# Side-chain substitutions in a minibinder against a DUF2383 domain-containing protein

The target is a DUF2383 domain-containing protein from the Bacteroidota/Chlorobiota group, possibly a single domain of it, with the sequence: MFPALRPILNKGGAGRYISREESVERLRPVAERHLDLLQTYQAALARMADGPAKERVEAMMPYLRTETAKISETILSLGGAPPTGAGREAFAVVEGSDRNRVQGLLDAENDFGGMLREEVDAVHHQERTRAILGHNAEASTSRIDLLRGVAADLPR

The starting design is a 68-residue minibinder: MSEEEARVRYIRYLILKALRNGDEDLLDFARDLAEILYDKGYSDSAKYLFRAIRYARRIVRRRRRRRR

Predicted complex (target, then binder):
């Protein structure tokens, strides 16, 4: 693969090529949204009753943490400073049943996955970055499918 | 500042934040980053961070047991 062909490879794409500096500026909010999502899961899990539903949601956490770490690592590789904590826009998983808590996670994941897909299309990130964003968006879709199953098994 | 130093500094900050807040999930996040650092070939730094994370986790758990 010739480095000079990268702009040509994005010719039919949705986005424009961006500098390292702009890439960091765009990825920093993305990393924040990952940390927000992690905090939302932690908040929901802290309130869920012990049992199969909680265990199924807990099983998602290691994968989401790895996905988050890859975004932070990407920012570091670009010479940027990743965020160290969730923002105030993290979904508060509120009072109610465990079904309501899982529905809150579904809402957070739908918003999160949409944000990732929009970012992939908005500009031409470096190839490795695009692969990570795409993978994390697909992982969000997979978690949504699993969460729907969890919600279906929980009482209204 | 080297790429190794930037990563060690970031991960150390996460460990300190986890200690301050009693946040074991943040320690798990720090461990994932240290694993990436190890995979990049910075094994001495990663081993240091793994030890720091284990120690921090013991402190967080000990503090949790003392709360009512």
């Amino acid at each position: 693969m010739f480095p000079a062909l990268r702009p040509i490879l994005n010719k039919g794409g949705a986005g424009r090529y961006i500098s390292r500096e702009e890439s960091v500026e765009r990825l920093r909010p993305v990393a924040e949204r990952h940390l927000d999502l992690l905090q939302t899961y932690q908040a929901a899990l802290a309130r869920m009753a012990d049992g199969p539903a909680k265990e199924r949601v807990e099983a998602m956490m290691p994968y989401l943490r790895t996905e988050t770490a890859k975004i932070s690592e990407t920012i570091l590789s670009l010479g940027g400073a990743p965020p160290t904590g969730a923002g105030r826009e993290a979904f508060a998983v509120v009072e109610g049943s465990d079904r309501n808590r899982v529905q809150g996670l579904l809402d957070a994941e739908n918003d999160f996955g949409g944000m990732l897909r929009e970012e992939v299309d908005a500009v031409h990130h470096q190839e490795r970055t695009r692969a990570i964003l795409g993978h994390n968006a697909e992982a969000s879709t997979s978690r949504i499918d699993l969460l729907r199953g969890v919600a279906a098994d929980l009482p209204r | 500042m080297s790429e190794e130093e930037a990563r060690v500094r970031y991960i150390r900050y996460l460990i300190l934040k986890a200690l301050r807040n009693g946040d074991e999930d943040l320690l798990d996040f720090a461990r994932d980053l240290a694993e990436i650092l190890y995979d990049k070939g910075y094994s001495d730094s990663a081993k240091y961070l793994f030890r720091a994370i284990r120690y921090a986790r013991r402190i967080v758990r000990r503090r949790r047991r003392r709360r009512r």

The site comprises a helical stretch of the target from R65 to S77, neighboring helical residues such as L35 and Q42, and a loop from P82 to G85. The binder's first helix lays Y10, Y13 and L14 against the loop, while its R7 pairs with target E73. Its second helix sets F29, L33 and I36 around target A69, flanked by binder D25, D28 and K40.

All structures and effects on binding described here are computed, so they are plausible estimates and not measurements. Each candidate is made from the running best and compared with it.

## K17R

Replacing lysine with arginine at position 17, in the binder's first helix, leaves predicted binding essentially unchanged. The lysine only grazes target T84 and G85, whereas the arginine rests against T84, and binder D25 gains a salt bridge to target R65. These additions bring no evident advantage, and the starting design remains the running best.

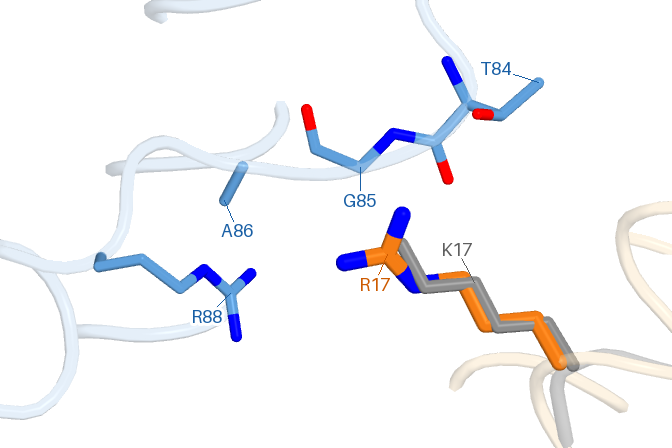
K17R beside target T84, G85, A86 and R88, with the old side chain in gray, the new one in orange and target residues in blue. The close-ups each come from a single predicted structure, whose polar contacts are dashed; the text goes by what most predictions agree on, which may be fewer bonds.

## E3L

E3L, near the start of the first helix, is favored by the calculation. The glutamate has no stable target contact, while the leucine brushes target L76, S77 and G79. Elsewhere, binder R7 loses its hydrogen bond to target S77, and binder Y10 loses its hydrogen bond and packing with target S72. A nonpolar residue may suit the surroundings of L76 better than a carboxylate, although such light contact hardly explains the gain. L3 is carried forward.

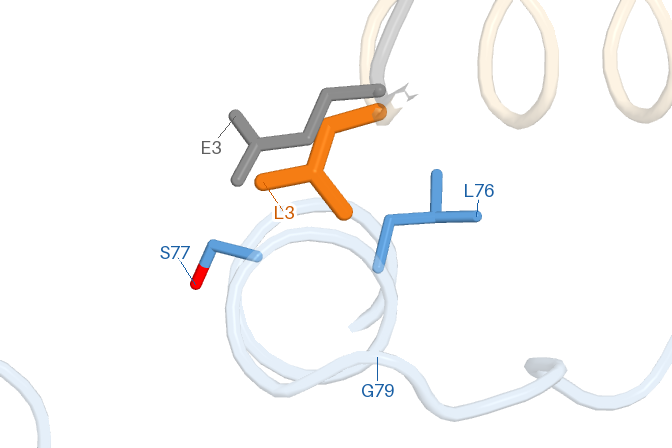
E3L with target L76, S77 and G79.

## D32E

Lengthening an acidic side chain in the second helix, D32E, gives a candidate that ranks worse. The aspartate forms a salt bridge with target R65 and a hydrogen bond to the backbone of target T66. Glutamate hydrogen-bonds to T66 and lies against it, but gives up the salt bridge. Its extra methylene may make the charged group harder to accommodate, and the substitution is dropped.

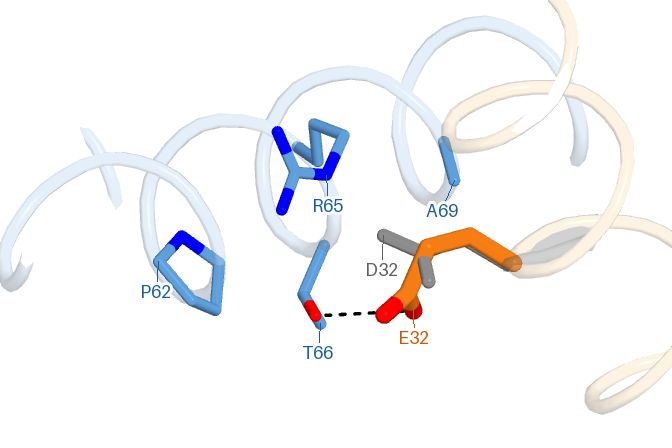
D32E with target P62, R65, T66 and A69.

## D25E

With D25E, earlier in the same helix, predicted binding is about the same. Both acids lie against target Q42. The longer one also forms a salt bridge with target R65, which binder F29 now touches too. An ion pair can repay little more than the cost of shedding water, which may apply here. D25 stays.

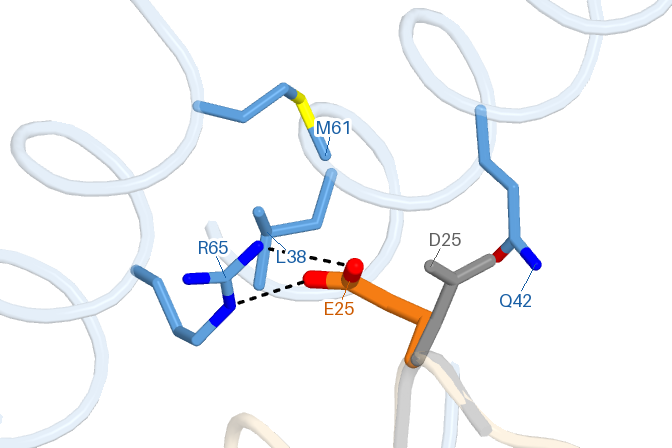
D25E with target L38, Q42, M61 and R65.

## Y10L

Y10L, in the first helix, is strongly disfavored by the calculation. In the running best, the tyrosine sits against target L76, P82 and T84 and hydrogen-bonds to the backbone of target P83. With leucine, the binder cannot be placed reliably, so no new contacts can be assigned. The ring, its hydroxyl or both appear to anchor the complex, and Y10 is retained.

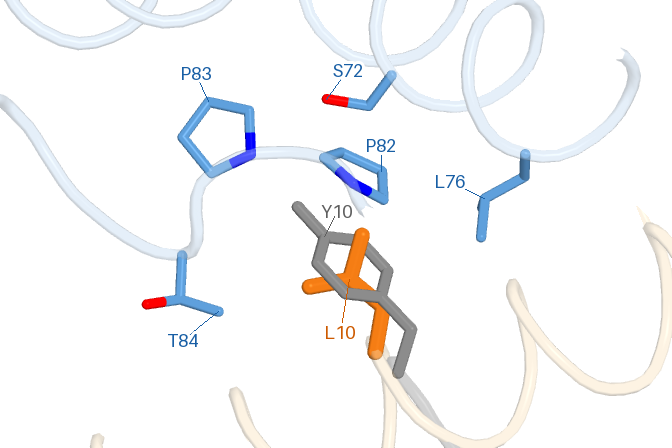
Y10L laid onto the earlier design's pose, with target S72, L76, P82, P83 and T84.

## D32A

The candidate carrying D32A ranks far better and becomes the running best. The aspartate's salt bridge to target R65 and hydrogen bond to the target T66 backbone give way to simple packing of a methyl group against R65. Alanine plausibly fits between the helices without the cost of partly burying a charge, and it also favors helical structure. A residue with attractive polar contacts can therefore still be worth replacing.

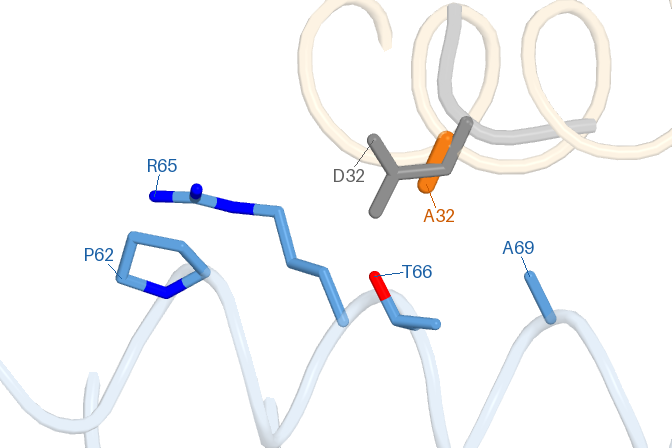
D32A with target P62, R65, T66 and A69.

## Y10D

When aspartate replaces the tyrosine in Y10D, the modelled interaction gets much weaker. The binder adopts a different pose, in which residue 10 leaves target L76 and the loop to pair with target R56 and touch target L146. A short, charged side chain presumably cannot replace a ring on a largely nonpolar surface. The new salt bridge belongs to a displaced complex, and the candidate is set aside.

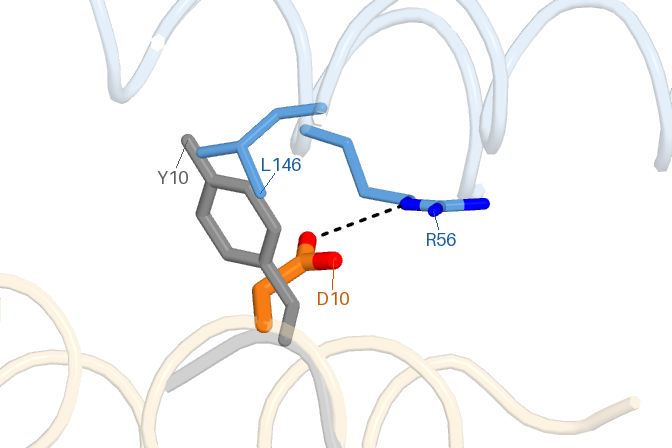
Y10D with the old binder laid onto the new pose, showing target R56 and L146.

## Y13A

Truncating another first-helix tyrosine, Y13A, is computed to be roughly neutral. Its contact with target T84 disappears, while binder L3 settles against target L76 and binder Y10 regains its hydrogen bond and packing with target S72. Either the ring contributes little or these adjustments compensate for it. The running best keeps Y13.

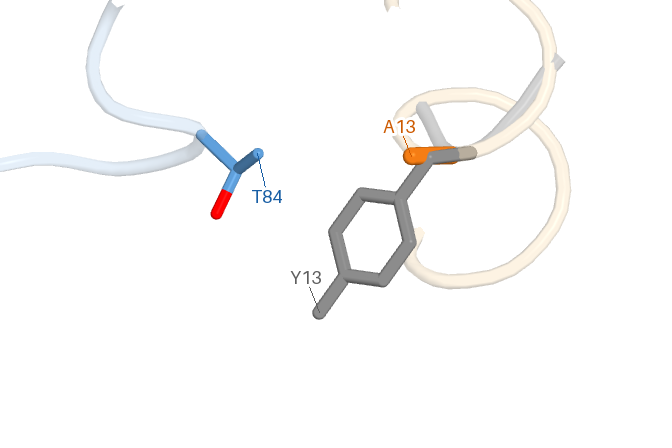
Y13A beside target T84.

## L19R

L19R puts a positive charge late in the first helix and ranks about level with the running best. Neither leucine nor arginine makes lasting contact with the target, which probably accounts for the indifference. The substitution is not adopted.

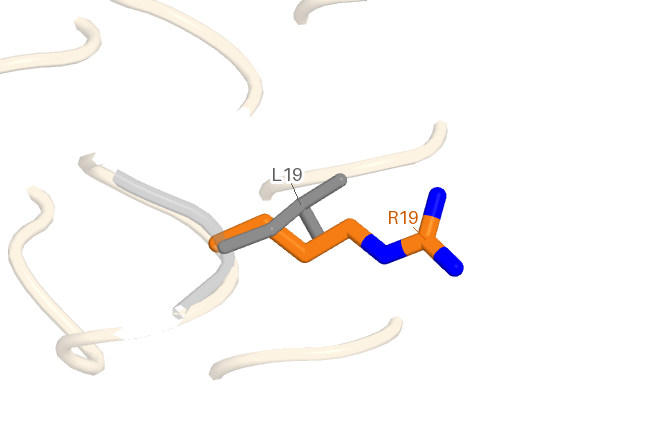
L19R, with no target residue close enough to be drawn.

## Y10V

Predicted binding is greatly reduced by Y10V. Valine still reaches target P82, but loses the tyrosine's contacts with target L76 and T84 and its bond to the P83 backbone. Binder R7 also comes away from L76. A short, branched side chain seems unable to span the gap between the target's helix and loop, so tyrosine stays.

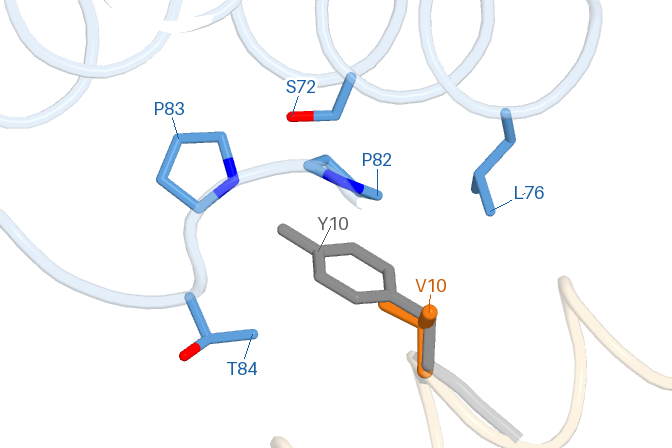
Y10V with target S72, L76, P82, P83 and T84.

## R7H

R7H, in the first helix, makes little difference to the ranking. Histidine replaces the arginine's salt bridge to target E73 with a hydrogen bond and preserves the packing against target L76. A polar partner for E73 with enough bulk to meet L76 may be sufficient, even without a full charge. R7 is kept.

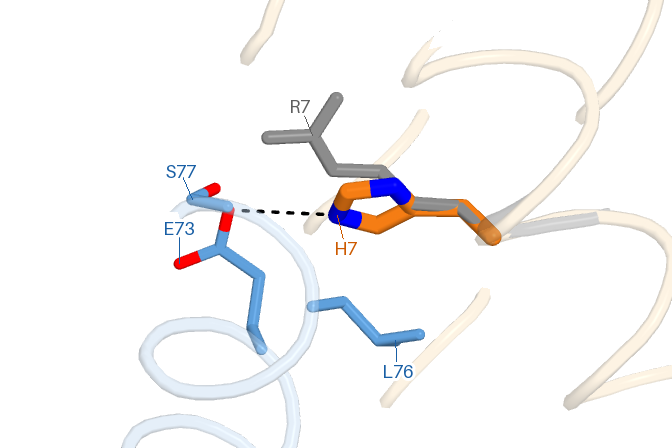
R7H with target E73, L76 and S77.

## K17I

The calculation neither favors nor disfavors K17I. In the current running best, the lysine donates a hydrogen bond to the backbone of target T84, whereas isoleucine leans against that residue. The polar and nonpolar contacts appear to be of similar value, and lysine remains.

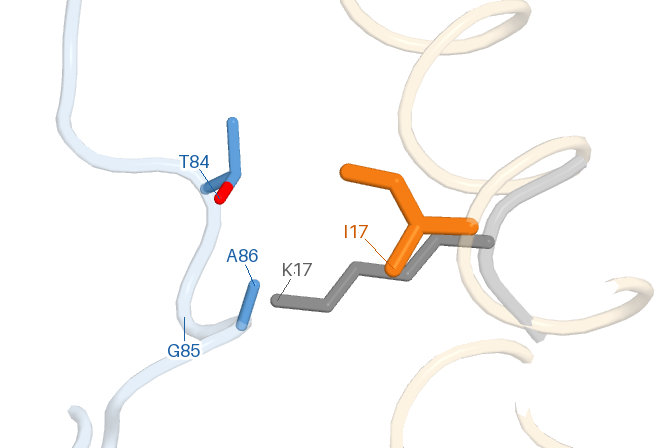
K17I with target T84, G85 and A86.

## F29Y

Adding a hydroxyl to a second-helix ring, F29Y, leaves the modelled interaction about as strong as before. Tyrosine keeps the phenylalanine's contacts with target L35, T68 and A69, extends to target L38 and hydrogen-bonds to target S72. The cost of removing water from the hydroxyl may cancel these gains. F29 is retained.

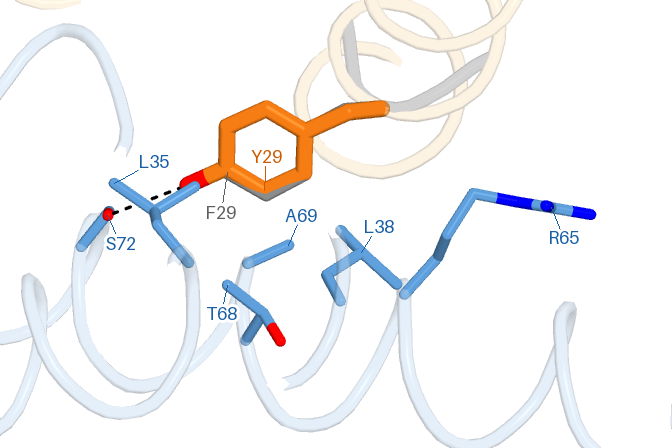
F29Y with target L35, L38, R65, T68, A69 and S72.

## K17L

The K17L candidate ranks about the same as the running best and is not carried forward. Like isoleucine, leucine trades the hydrogen bond to the target T84 backbone for packing against T84. Similar results with charged and aliphatic residues suggest a permissive position at the rim of the interface.

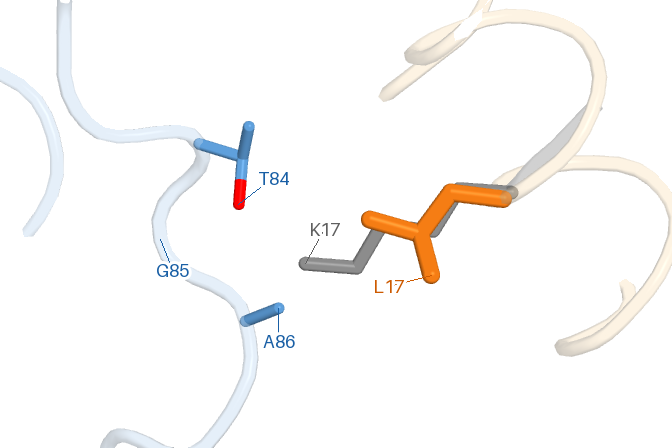
K17L with target T84, G85 and A86.

## L19K

With L19K, predicted binding is effectively unchanged. Lysine, like the leucine it replaces, has no persistent contact with the target. Binder Y10 picks up packing against target S72, but this distant adjustment brings no apparent benefit, and L19 stays.

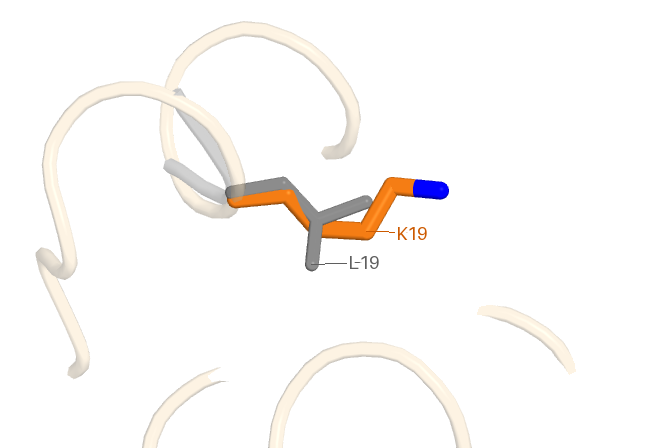
L19K, with no target residue near enough to appear.

## Y10W

Enlarging the ring through Y10W is computed to be highly unfavorable. Tryptophan maintains contact with target L76, P82 and T84 and adds target S72, yet lacks the hydrogen bond to the target P83 backbone. Together with the leucine, aspartate and valine results, this suggests that the site needs both the shape of tyrosine and its precisely placed hydroxyl, although no candidate separates the two. Y10 is kept.

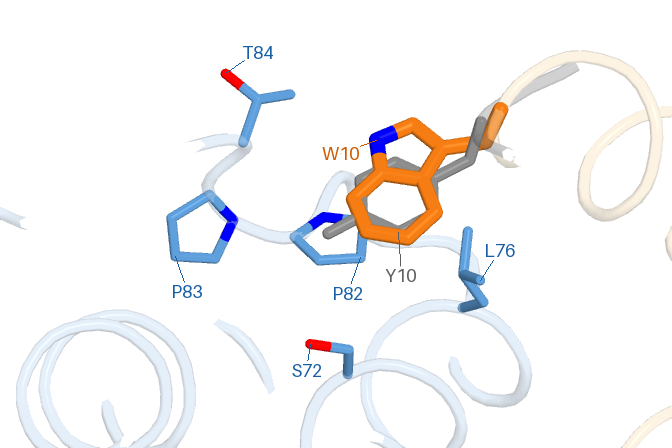
Y10W with target S72, L76, P82, P83 and T84.

## F29W

F29W, in the second helix, ranks worse. Beyond the phenylalanine's contacts with target L35, T68 and A69, tryptophan reaches target L38, R65 and S72 and hydrogen-bonds to the R65 backbone. Binder Y10 also gains packing and a hydrogen bond with S72. These richer contacts do not explain the decline, though the larger ring may crowd a space that accepts phenylalanine or tyrosine. The substitution is discarded.

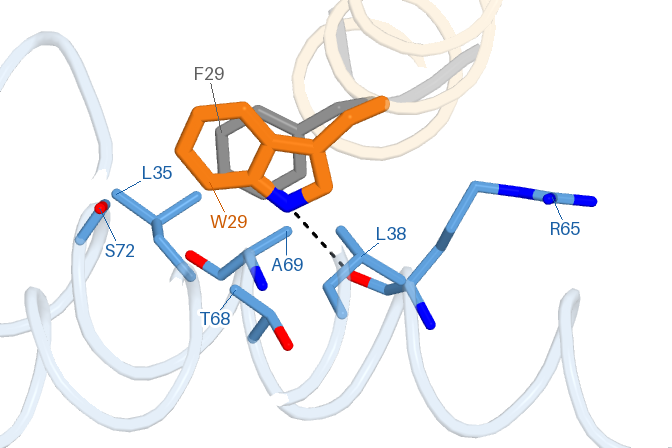
F29W with target L35, L38, R65, T68, A69 and S72.

## Y13R

Y13R has no appreciable effect on predicted binding. Arginine only skims target T84, where the tyrosine rests. As with alanine here, binder L3 gains contact with target L76, and binder Y10 packs against and hydrogen-bonds to target S72. The ring at position 13 again seems dispensable, but the running best stands.

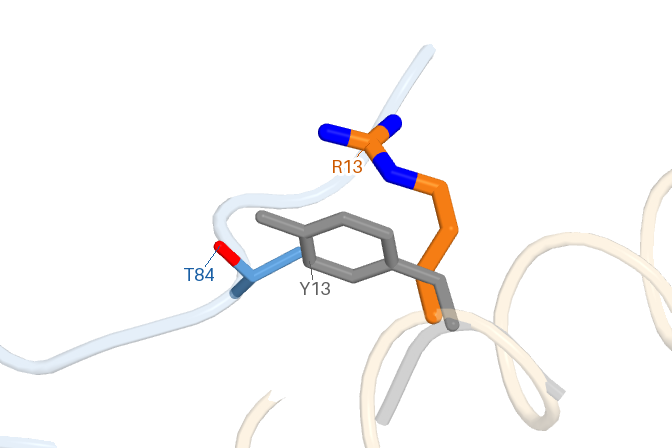
Y13R beside target T84.

## A32G

Removing the methyl group in A32G makes the modelled interaction much weaker. Alanine's packing against target R65 is lost, and glycine makes only glancing contact with target A69. Glycine probably leaves a gap and makes the second helix more flexible. Since both acids also rank below alanine, the position seems to need a small nonpolar group, and A32 stays.

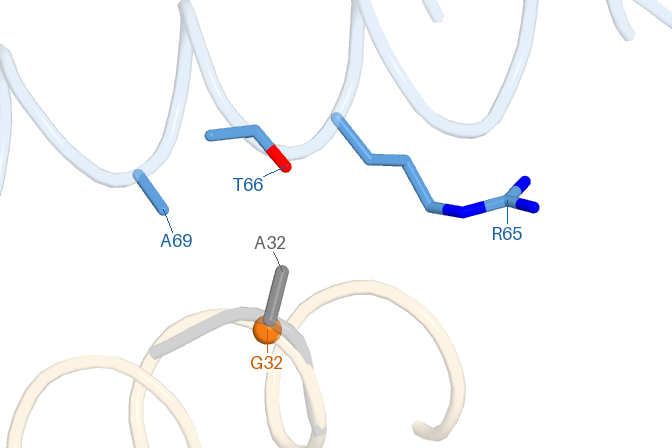
A32G with target R65, T66 and A69.

## The design carrying E3L and D32A

The overall best design combines E3L and D32A. It ranks far better than the starting design, and its interface is predicted with confidence.

Its sequence is: MSLEEARVRYIRYLILKALRNGDEDLLDFARALAEILYDKGYSDSAKYLFRAIRYARRIVRRRRRRRR

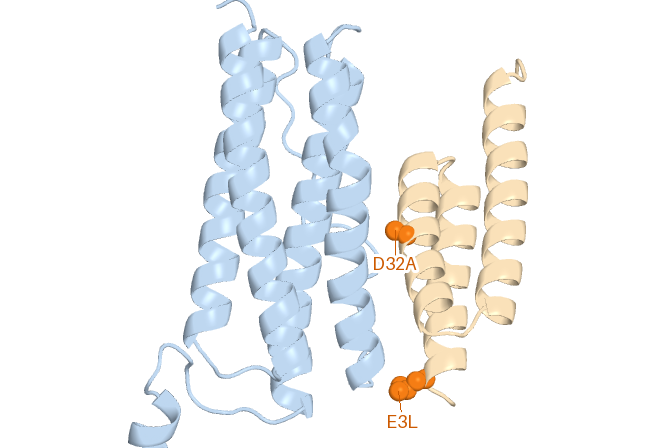
The whole final complex, with the target in pale blue, the binder in pale orange and the side chains changed by E3L and D32A as orange spheres.

## What the target wants from a binder

On the binder's first helix, the predictions favor tyrosine at position 10, spanning target L76, P82 and T84 and hydrogen-bonding to the P83 backbone. They prefer leucine to glutamate at position 3, and accept arginine or histidine at position 7 opposite target E73. Binder positions 13 and 17, beside target T84, tolerate every replacement tried, as does position 19, away from the interface.

On the second helix, the predictions favor alanine at position 32, against target R65, and phenylalanine or tyrosine at position 29, over target L35, T68 and A69. Either acid serves at position 25. Binder L14, D28, L33, I36 and K40 complete the modelled interface, but their preferences are untested.

The calculations argue against aliphatic, acidic or larger aromatic residues at binder position 10, an acid or glycine at 32, and tryptophan at 29. At this site they favor side chains of fitting size and polarity, and an added salt bridge or hydrogen bond does not by itself improve predicted binding.